Tuning a nanobody against a NIPSNAP domain-containing protein

A lysine projects from a helix of the target, a NIPSNAP domain-containing protein, and the starting nanobody (VHH) meets it with acidic, hydroxyl and aromatic side chains. Every complex described here is a model, so the outcomes are predictions rather than measurements.

Target sequence: MNLTCFIRYQIDPFQREAFQAYAEHWGRIIPRCGGHLLGYFLPHEGSNDIAWGLIGFDGLAAYEAYRARLKADPEGRENFQRAQRGRFILREERSFCEGVPGTLNLQPR

Starting nanobody: QVQLQESGGGLVQPGGSLRLSCAASGSIASLFEMGWYRQPPGKQREWVATIYPSGSIYYADSVKGRFAISRDNAKNTVYLQMNDLKPEDTAVYYCNADKGYDDSWGQGTQVTVSS

The predicted pose of the binder on its target:
């Protein structure tokens, strides 16, 4: 069964644009490392500091291999360092959820 | 927060061996991943090795075949056996644990490979 990793970010609300750039870098890097990037989502209404990243995998073994590729990727390492220096991510939490068959509908037009 | 404490660093000659230990303040069996990173002098912190609860193990290309990560769940400890050490392995080595909602990092242990 497919897994989806839900990454909940608590970001610095005064550094929203830095997080957006961070996510745009992942937009190129994650797919080449084997992650099925569903999307990144910035806060809009309600909270001003909660963002999300959603990445699909064919199981935990695929996720583990992806994590290793991501950690070895030069641009991936640079993007991690950018976040560490910029301190725009205050907290990061990962949850793995099973997709309900036939309900995933995140295709761009 | 899981607290992590590294040990086992030191000065060693090229070709030598060291074993690093990372003692955790709680059960490591429930963590998503544990691993080792290093920061060479004047360089960015870089990934070295990762071990998963499944027993899956991954290494950076630069250490593959020379380093071995392992864990002992009963002792809540992760190890990094470093063999055939080279001057470029000189760095502060950090233990990392991922709990699924925050990372935990140790304070680091210095490894110096020098004649």
């Amino acid at each position: 069964m497919n897994l989806t990793c839900f990454i909940r970010y608590q970001i610095d609300p005064f550094q929203r644009e830095a997080f957006q750039a961070y996510a745009e870098h992942w937009g190129r890097i994650i797919p080449r490392c084997g992650g099925h990037l569903l999307g990144y989502f910035l806060p809009h209404e309600g909270s001003n500091d909660i963002a999300w990243g959603l990445i699909g995998f064919d199981g935990l073994a695929a996720y583990e291999a992806y994590r290793a590729r991501l950690k070895a990727d030069p641009e991936g390492r640079e993007n991690f360092q950018r976040a560490q220096r910029g301190r725009f991510i205050l907290r990061e939490e990962r949850s793995f959820c099973e997709g309900v068959p036939g309900t995933l509908n995140l295709q761009p037009r | 927060q899981v607290q992590l404490q590294e040990s086992g660093g030191g000065l060693v000659q090229p070709g030598g061996s060291l074993r690093l230990s990372c003692a955790a303040s709680g059960s490591i069996a429930s963590l998503f991943e544990m691993g080792w990173y290093r920061q060479p002098p004047g360089k960015q912190r870089e990934w070295v090795a990762t071990i998963y609860p499944s027993g899956s193990i991954y290494y950076a290309d630069s250490v593959k075949g020379r380093f071995a990560i392992s864990r002992d769940n009963a002792k809540n400890t992760v190890y990094l056996q470093m063999n055939d050490l080279k001057p470029e392995d000189t760095a502060v080595y950090y233990c990392n644990a991922d709990k699924g909602y925050d990372d935990s990092w140790g304070q680091g242990t210095q490894v110096t490979v020098s004649s």

Numbering runs sequentially along each chain, not by an antibody scheme. The lysine is target K71. It forms a salt bridge with binder E33 in CDR1, hydrogen bonds to T50 in CDR2 and lies against framework W47. Elsewhere, CDR2 covers target E64, while CDR3 reaches target R67, R91 and R94. Each mutant is made from the running best, initially this design, and compared with it. Mutations always refer to the binder.

1. What happens with F32E+G100R+Y101L+D102E, spanning CDR1 and CDR3? Result: The mutant is a poorer predicted binder. In the starting design, binder F32 and Y101 rest on target F96 and E93, G100 makes a backbone hydrogen bond with target R94, and D102 pairs with target R91. The mutant has no reliable pose, so its contacts are unknown. Losing both aromatic rings may contribute.

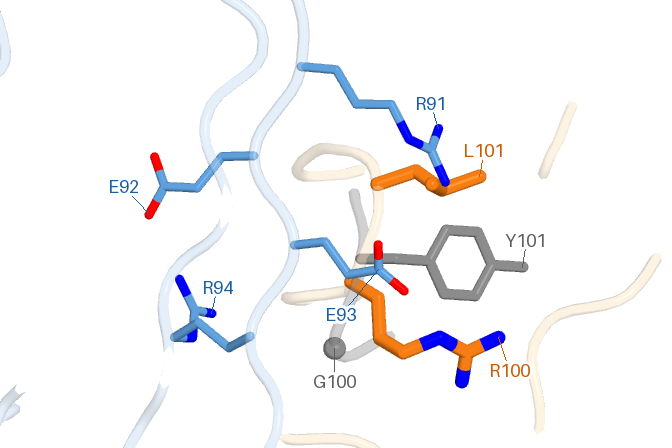
G100R and Y101L are overlaid on the earlier pose near target R91, E92, E93 and R94, with old side chains gray, new ones orange and target residues blue. Each close-up shows one of several predicted models, with close polar atoms joined by dashes; some don't hold up in repeat predictions, and the text doesn't count them.

2. How does S54G+G100R fare, in CDR2 and CDR3? Result: It is expected to reduce affinity sharply. Glycine lacks the hydroxyl that binder S54 offers target E64, and arginine adds bulk and positive charge where the binder backbone meets target R94. Either could hurt, but the model is too uncertain to show new contacts.

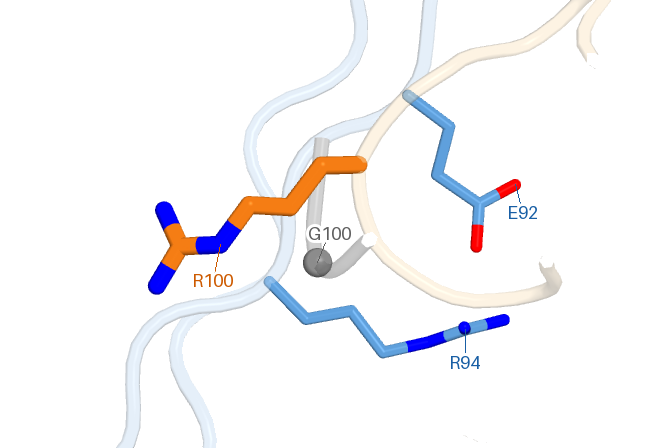
G100R is shown with target E92 and R94.

3. Can arginines stand in for tyrosines, as in Y58R+Y101R? Result: This mutant is predicted to bind much more weakly. Binder Y58 in CDR2 lies across target E64, A65 and A68, and Y101 against target E93. No dependable pose emerges. Despite the nearby glutamates, a flexible, charged chain probably covers the alanines less well than a flat ring.

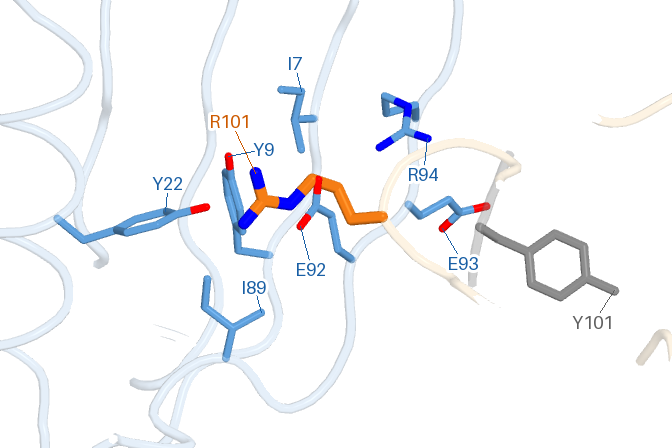
Y101R is overlaid on the earlier pose among target residues including Y22, I89, E92, E93 and R94.

4. What does Y52H+S54N do to CDR2? Result: Predicted affinity falls steeply. Both original residues engage target E64, Y52 by packing and S54 by hydrogen bonding. Histidine offers a smaller, more polar ring, and asparagine places its hydrogen bond donor differently. These are possible costs only, since the mutant cannot be placed with confidence.

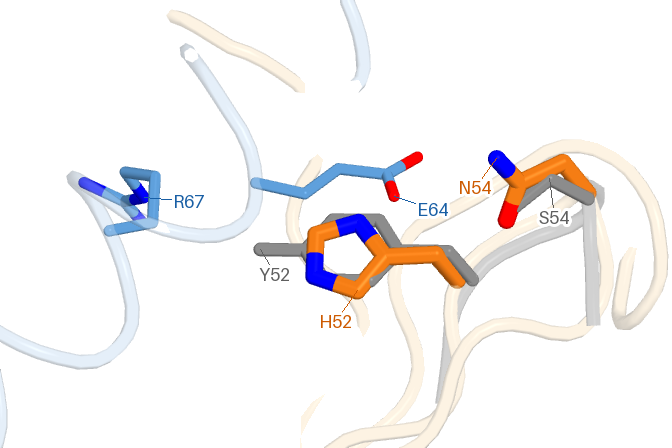
Y52H and S54N are overlaid on the earlier pose beside target E64 and R67.

5. What about the conservative pair E33D+Y58F? Result: The mutant is a far poorer predicted binder. Binder E33 bridges target R67 and K71, and the shorter aspartate may not reach both. Phenylalanine keeps the ring that covers target E64, A65 and A68 but drops its hydroxyl. The pose is unresolved, and neither mutation can be singled out.

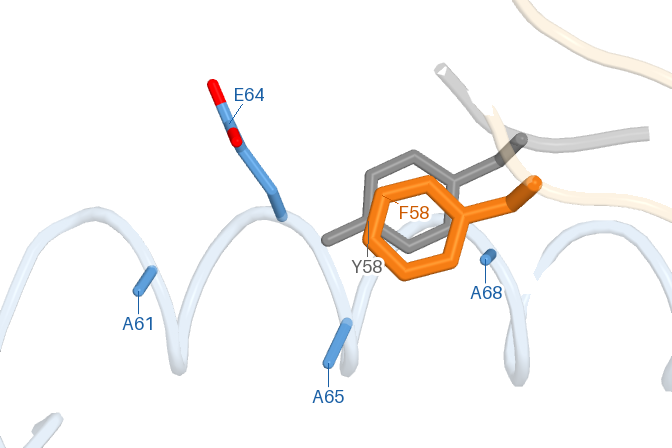
Y58F is shown with target A61, E64, A65 and A68.

6. How does the CDR2 histidine do alongside a proline, in Y52H+S54P? Result: Binding is predicted to be weaker. Proline restricts the loop and cannot donate the hydrogen bond that S54 gives target E64, while histidine again shrinks the neighbouring ring. The loss is smaller than with Y52H+S54N, but with neither pose reliable, contacts cannot explain the difference.

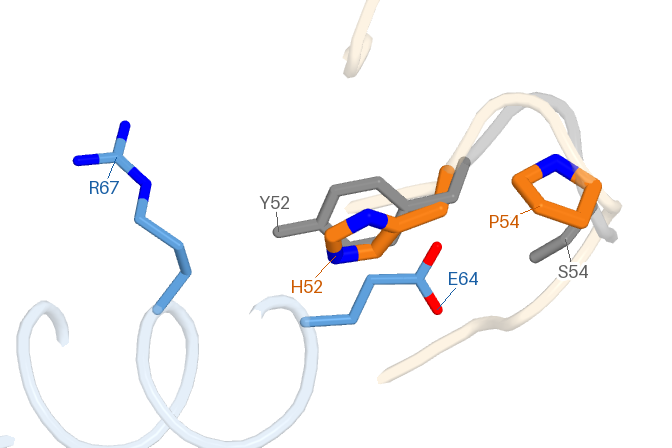
Y52H and S54P are overlaid on the earlier pose next to target E64 and R67.

7. What follows from rearranging the rings of CDR2 with T50Y+Y52H? Result: A large drop in affinity is expected. Tyrosine may crowd the spot where the small binder T50 hydrogen bonds to target K71, though the model settles on no clear arrangement. Y52H, at the contact with target E64, has now appeared in three poorer mutants, but never alone.

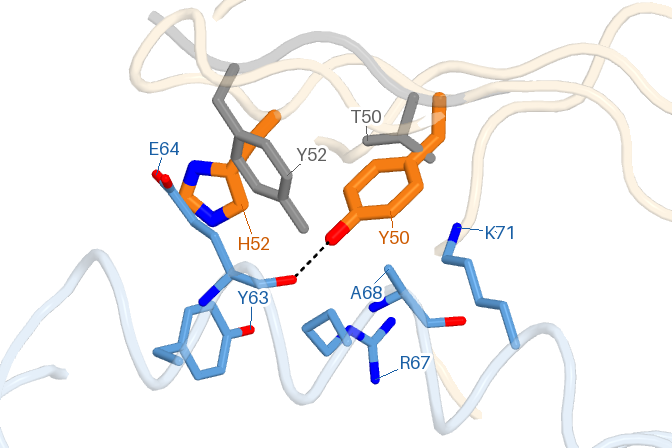
T50Y and Y52H are shown with target Y63, E64, R67, A68 and K71.

8. Is there room for the larger side chains of S56F+D98E? Result: The mutant is predicted to bind far more weakly. In CDR2, phenylalanine cannot reproduce the hydrogen bond from S56 to target E64. In CDR3, glutamate keeps the charge that D98 presents to target R67 and R94 but extends its reach. With no trustworthy pose, the lost hydroxyl is only a plausible cause.

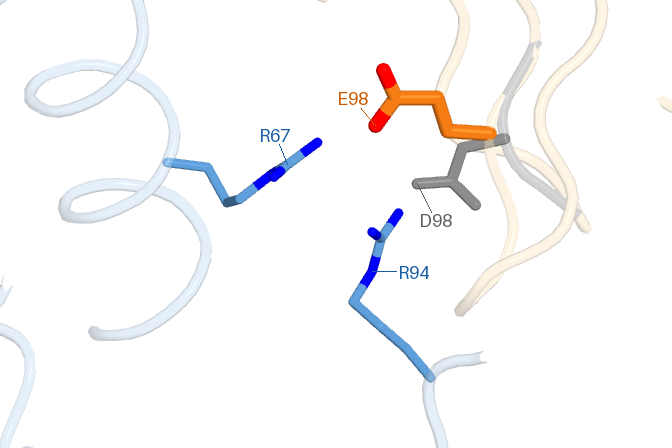
D98E is overlaid on the earlier pose with target R67 and R94.

9. What comes of adding polarity through F32Y+T50D? Result: This is expected to reduce affinity. Binder F32 rests on target F96, and T50 hydrogen bonds to target K71. An aspartate could in principle pair with that lysine, but it might be costly to bury near binder E33, another acid. The mutant's own contacts remain undetermined.

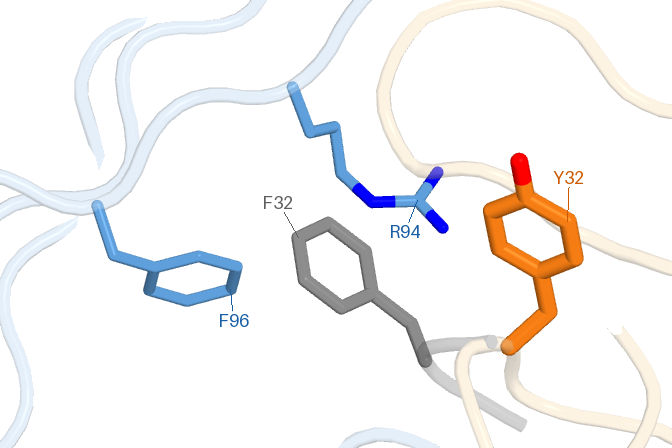
F32Y is shown with target R94 and F96.

10. What if side chains are trimmed, as in Y58A+D98S? Result: The predicted binder is much poorer. Alanine removes the ring lying over target E64, A65 and A68, and serine removes the charge paired with target R67 and R94. No convincing pose is found, perhaps because too little is left to hold CDR2 against the helix.

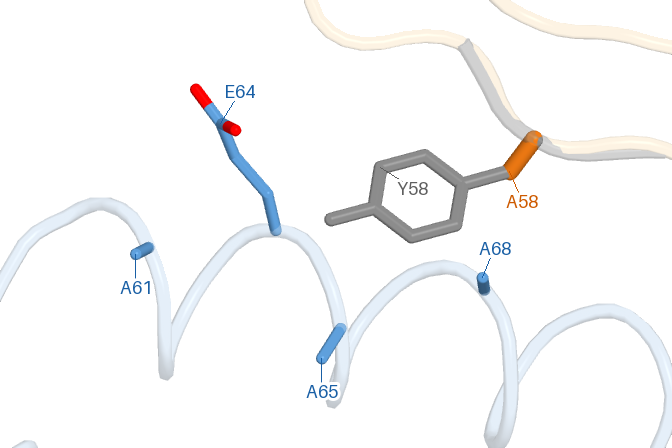
Y58A is overlaid on the earlier pose with target A61, E64, A65 and A68.

11. How does the interface respond to Y52F+D103E, in CDR2 and CDR3? Result: The mutant is predicted to bind much more tightly and becomes the running best. Binder F52 still lies against target E64 and now also meets R67. Where D103 had no lasting contact, E103 forms a salt bridge with target R77. The pose shifts, with binder T50 packing against target K71 and Y101 against Q84 and I89. A nonpolar ring may suit the hydrocarbon stems of E64 and R67, and the longer acid may reach R77 more easily, but their shares cannot be separated.

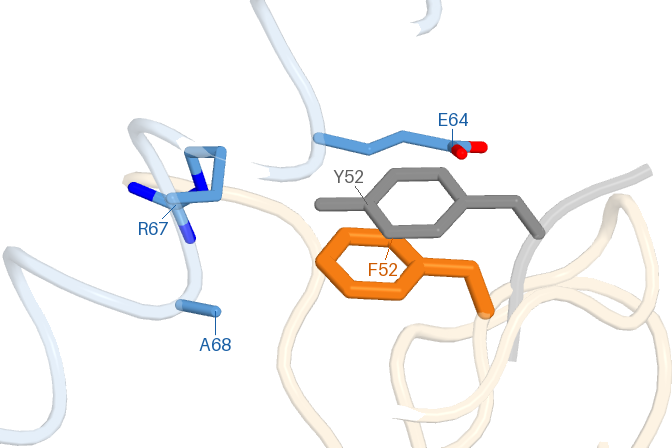
Y52F is shown with target E64, R67 and A68.

12. What is the effect of P53R+S54R+D98Q+Y101N, across the same loops? Result: It is expected to enhance affinity, and these mutations join Y52F+D103E in the running best. Binder R54 turns the hydrogen bond with target E64 into a salt bridge and also lies against L60, which the shorter, uncharged replacements tried earlier would be unlikely to do. Position 53 makes no stable contact before or after. In the shifted pose, D98 pairs with target R67 and K71, whereas Q98 hydrogen bonds to K71. N101 trades the tyrosine's contacts around target Q84 and I89 for a hydrogen bond to Y22 and a backbone hydrogen bond to E92. The backbone of binder G100 also gains a bond to target R67. The credit belongs to the set as a whole.

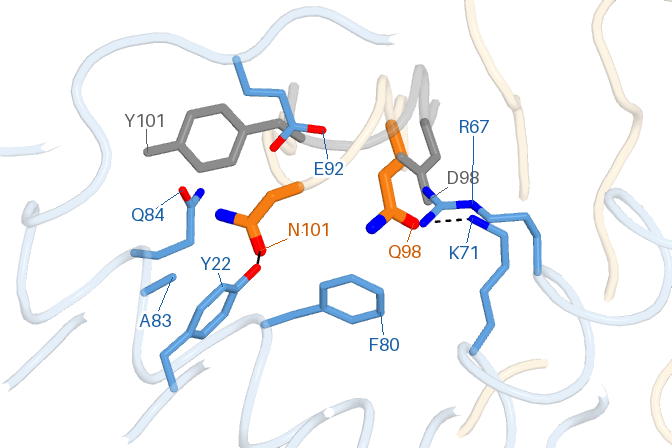
D98Q and Y101N are shown among target residues including Y22, R67, K71, F80 and E92.

13. Does the site accept the more hydrophobic T50I+S56I+Y58F+D102Y? Result: Far weaker binding is predicted. In the running best, T50 rests on target K71, S56 hydrogen bonds to E64, and Y58 both covers the helix and hydrogen bonds to the backbone of A65. D102 only grazes target Q84. The mutant's placement is uncertain, but stripping the hydroxyls from CDR2 plausibly costs polar anchoring.

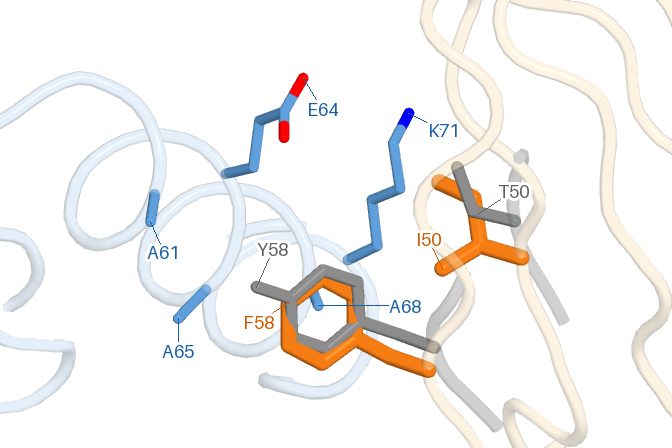
T50I and Y58F are shown with target A61, E64, A65, A68 and K71.

14. What happens to CDR3 with Q98R+N101G? Result: Affinity is expected to fall greatly. The hydrogen bonds from binder Q98 to target K71 and from N101 to Y22 and E92 are lost, and the nanobody adopts a different pose. There R98 presses against the like-charged target R69, and G101 merely brushes A61 and A62. Repulsion from target R67 and K71 may help dislodge the earlier pose.

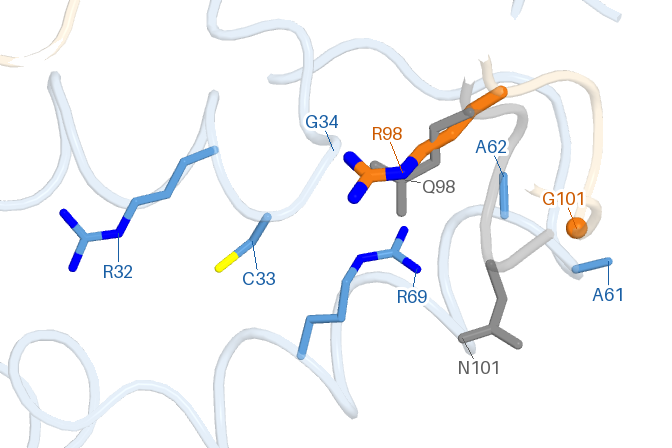
Q98R and N101G are shown near target A61, A62 and R69, with the old binder overlaid on the new pose.

15. How does R54V+S56H+Y58M+G100H compare? Result: It makes a far poorer predicted binder. Valine cannot keep the salt bridge from R54 to target E64, histidine replaces the serine bonded to that same glutamate, and methionine lacks the ring and hydroxyl of Y58. H100 adds bulk where the binder backbone meets target R67. No pose is firm enough to show which matters most.

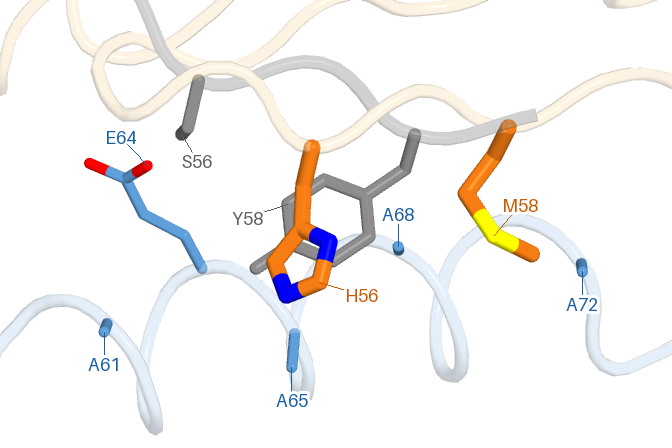
S56H and Y58M are shown with target A61, E64, A65, A68 and A72.

16. What does F32P+D102Y do in CDR1 and CDR3? Result: The mutant is a better predicted binder and becomes the running best. Position 32, no longer on target F96, has no lasting contact with either side chain, and Y102 skims target Q84 just as D102 did, so direct contacts do not explain the gain. Elsewhere, binder E33 now packs against target R67, Q98 against F80, and the backbone of E103 bonds to Q84. The loops may be settling differently. D102Y also appeared in mutant 13, so it does not guarantee a gain.

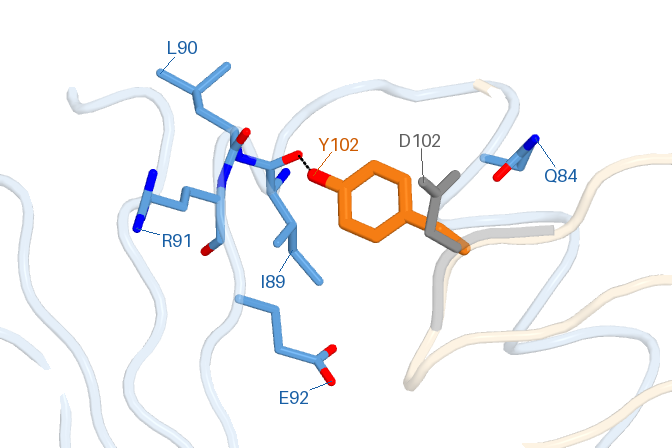
D102Y is shown with target Q84, I89, L90, R91 and E92.

The best design overall carries F32P+Y52F+P53R+S54R+D98Q+Y101N+D102Y+D103E. It is predicted to bind far more tightly than the start, with a confidently modelled interface.

Final nanobody: QVQLQESGGGLVQPGGSLRLSCAASGSIASLPEMGWYRQPPGKQREWVATIFRRGSIYYADSVKGRFAISRDNAKNTVYLQMNDLKPEDTAVYYCNAQKGNYESWGQGTQVTVSS

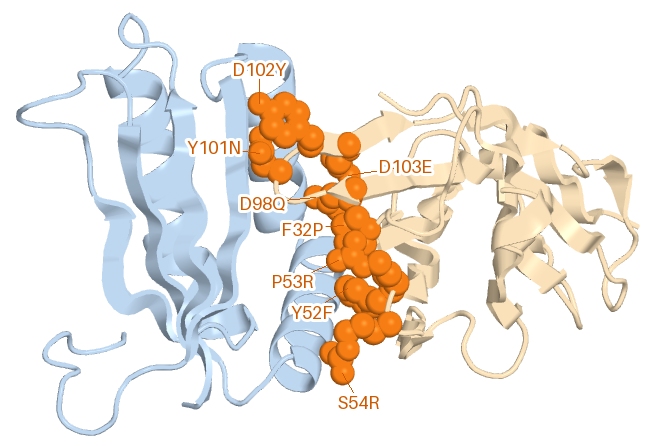
The final complex has the target in pale blue, the binder in pale orange and the side chains that differ from the start as orange spheres.

What does this target want from a binder? The predictions favor close coverage of the helix bearing target E64, R67, A68 and K71. Binder E33 supplies a long acid for R67 and K71, supported at the lysine by W47, a small T50 and a neutral Q98. Around target E64, they favor a nonpolar ring at binder position 52, an arginine at 54, a serine at 56 and a tyrosine at 58 that also covers the alanines.

In CDR3, they favor glycine at 100, whose backbone bonds to target R67, a compact asparagine at 101 beside target I89 and E92, and glutamate at 103. In the final model, that glutamate bonds to target Q84 through its backbone, while framework Y37 rests on target R77.

The predictions argue against histidine at binder position 52, bulky residues at 50, 56 or 100, positive charge at 98, shortening E33 and any tested replacement of Y58. Because every mutant combines mutations, these preferences are inferences from groups of changes.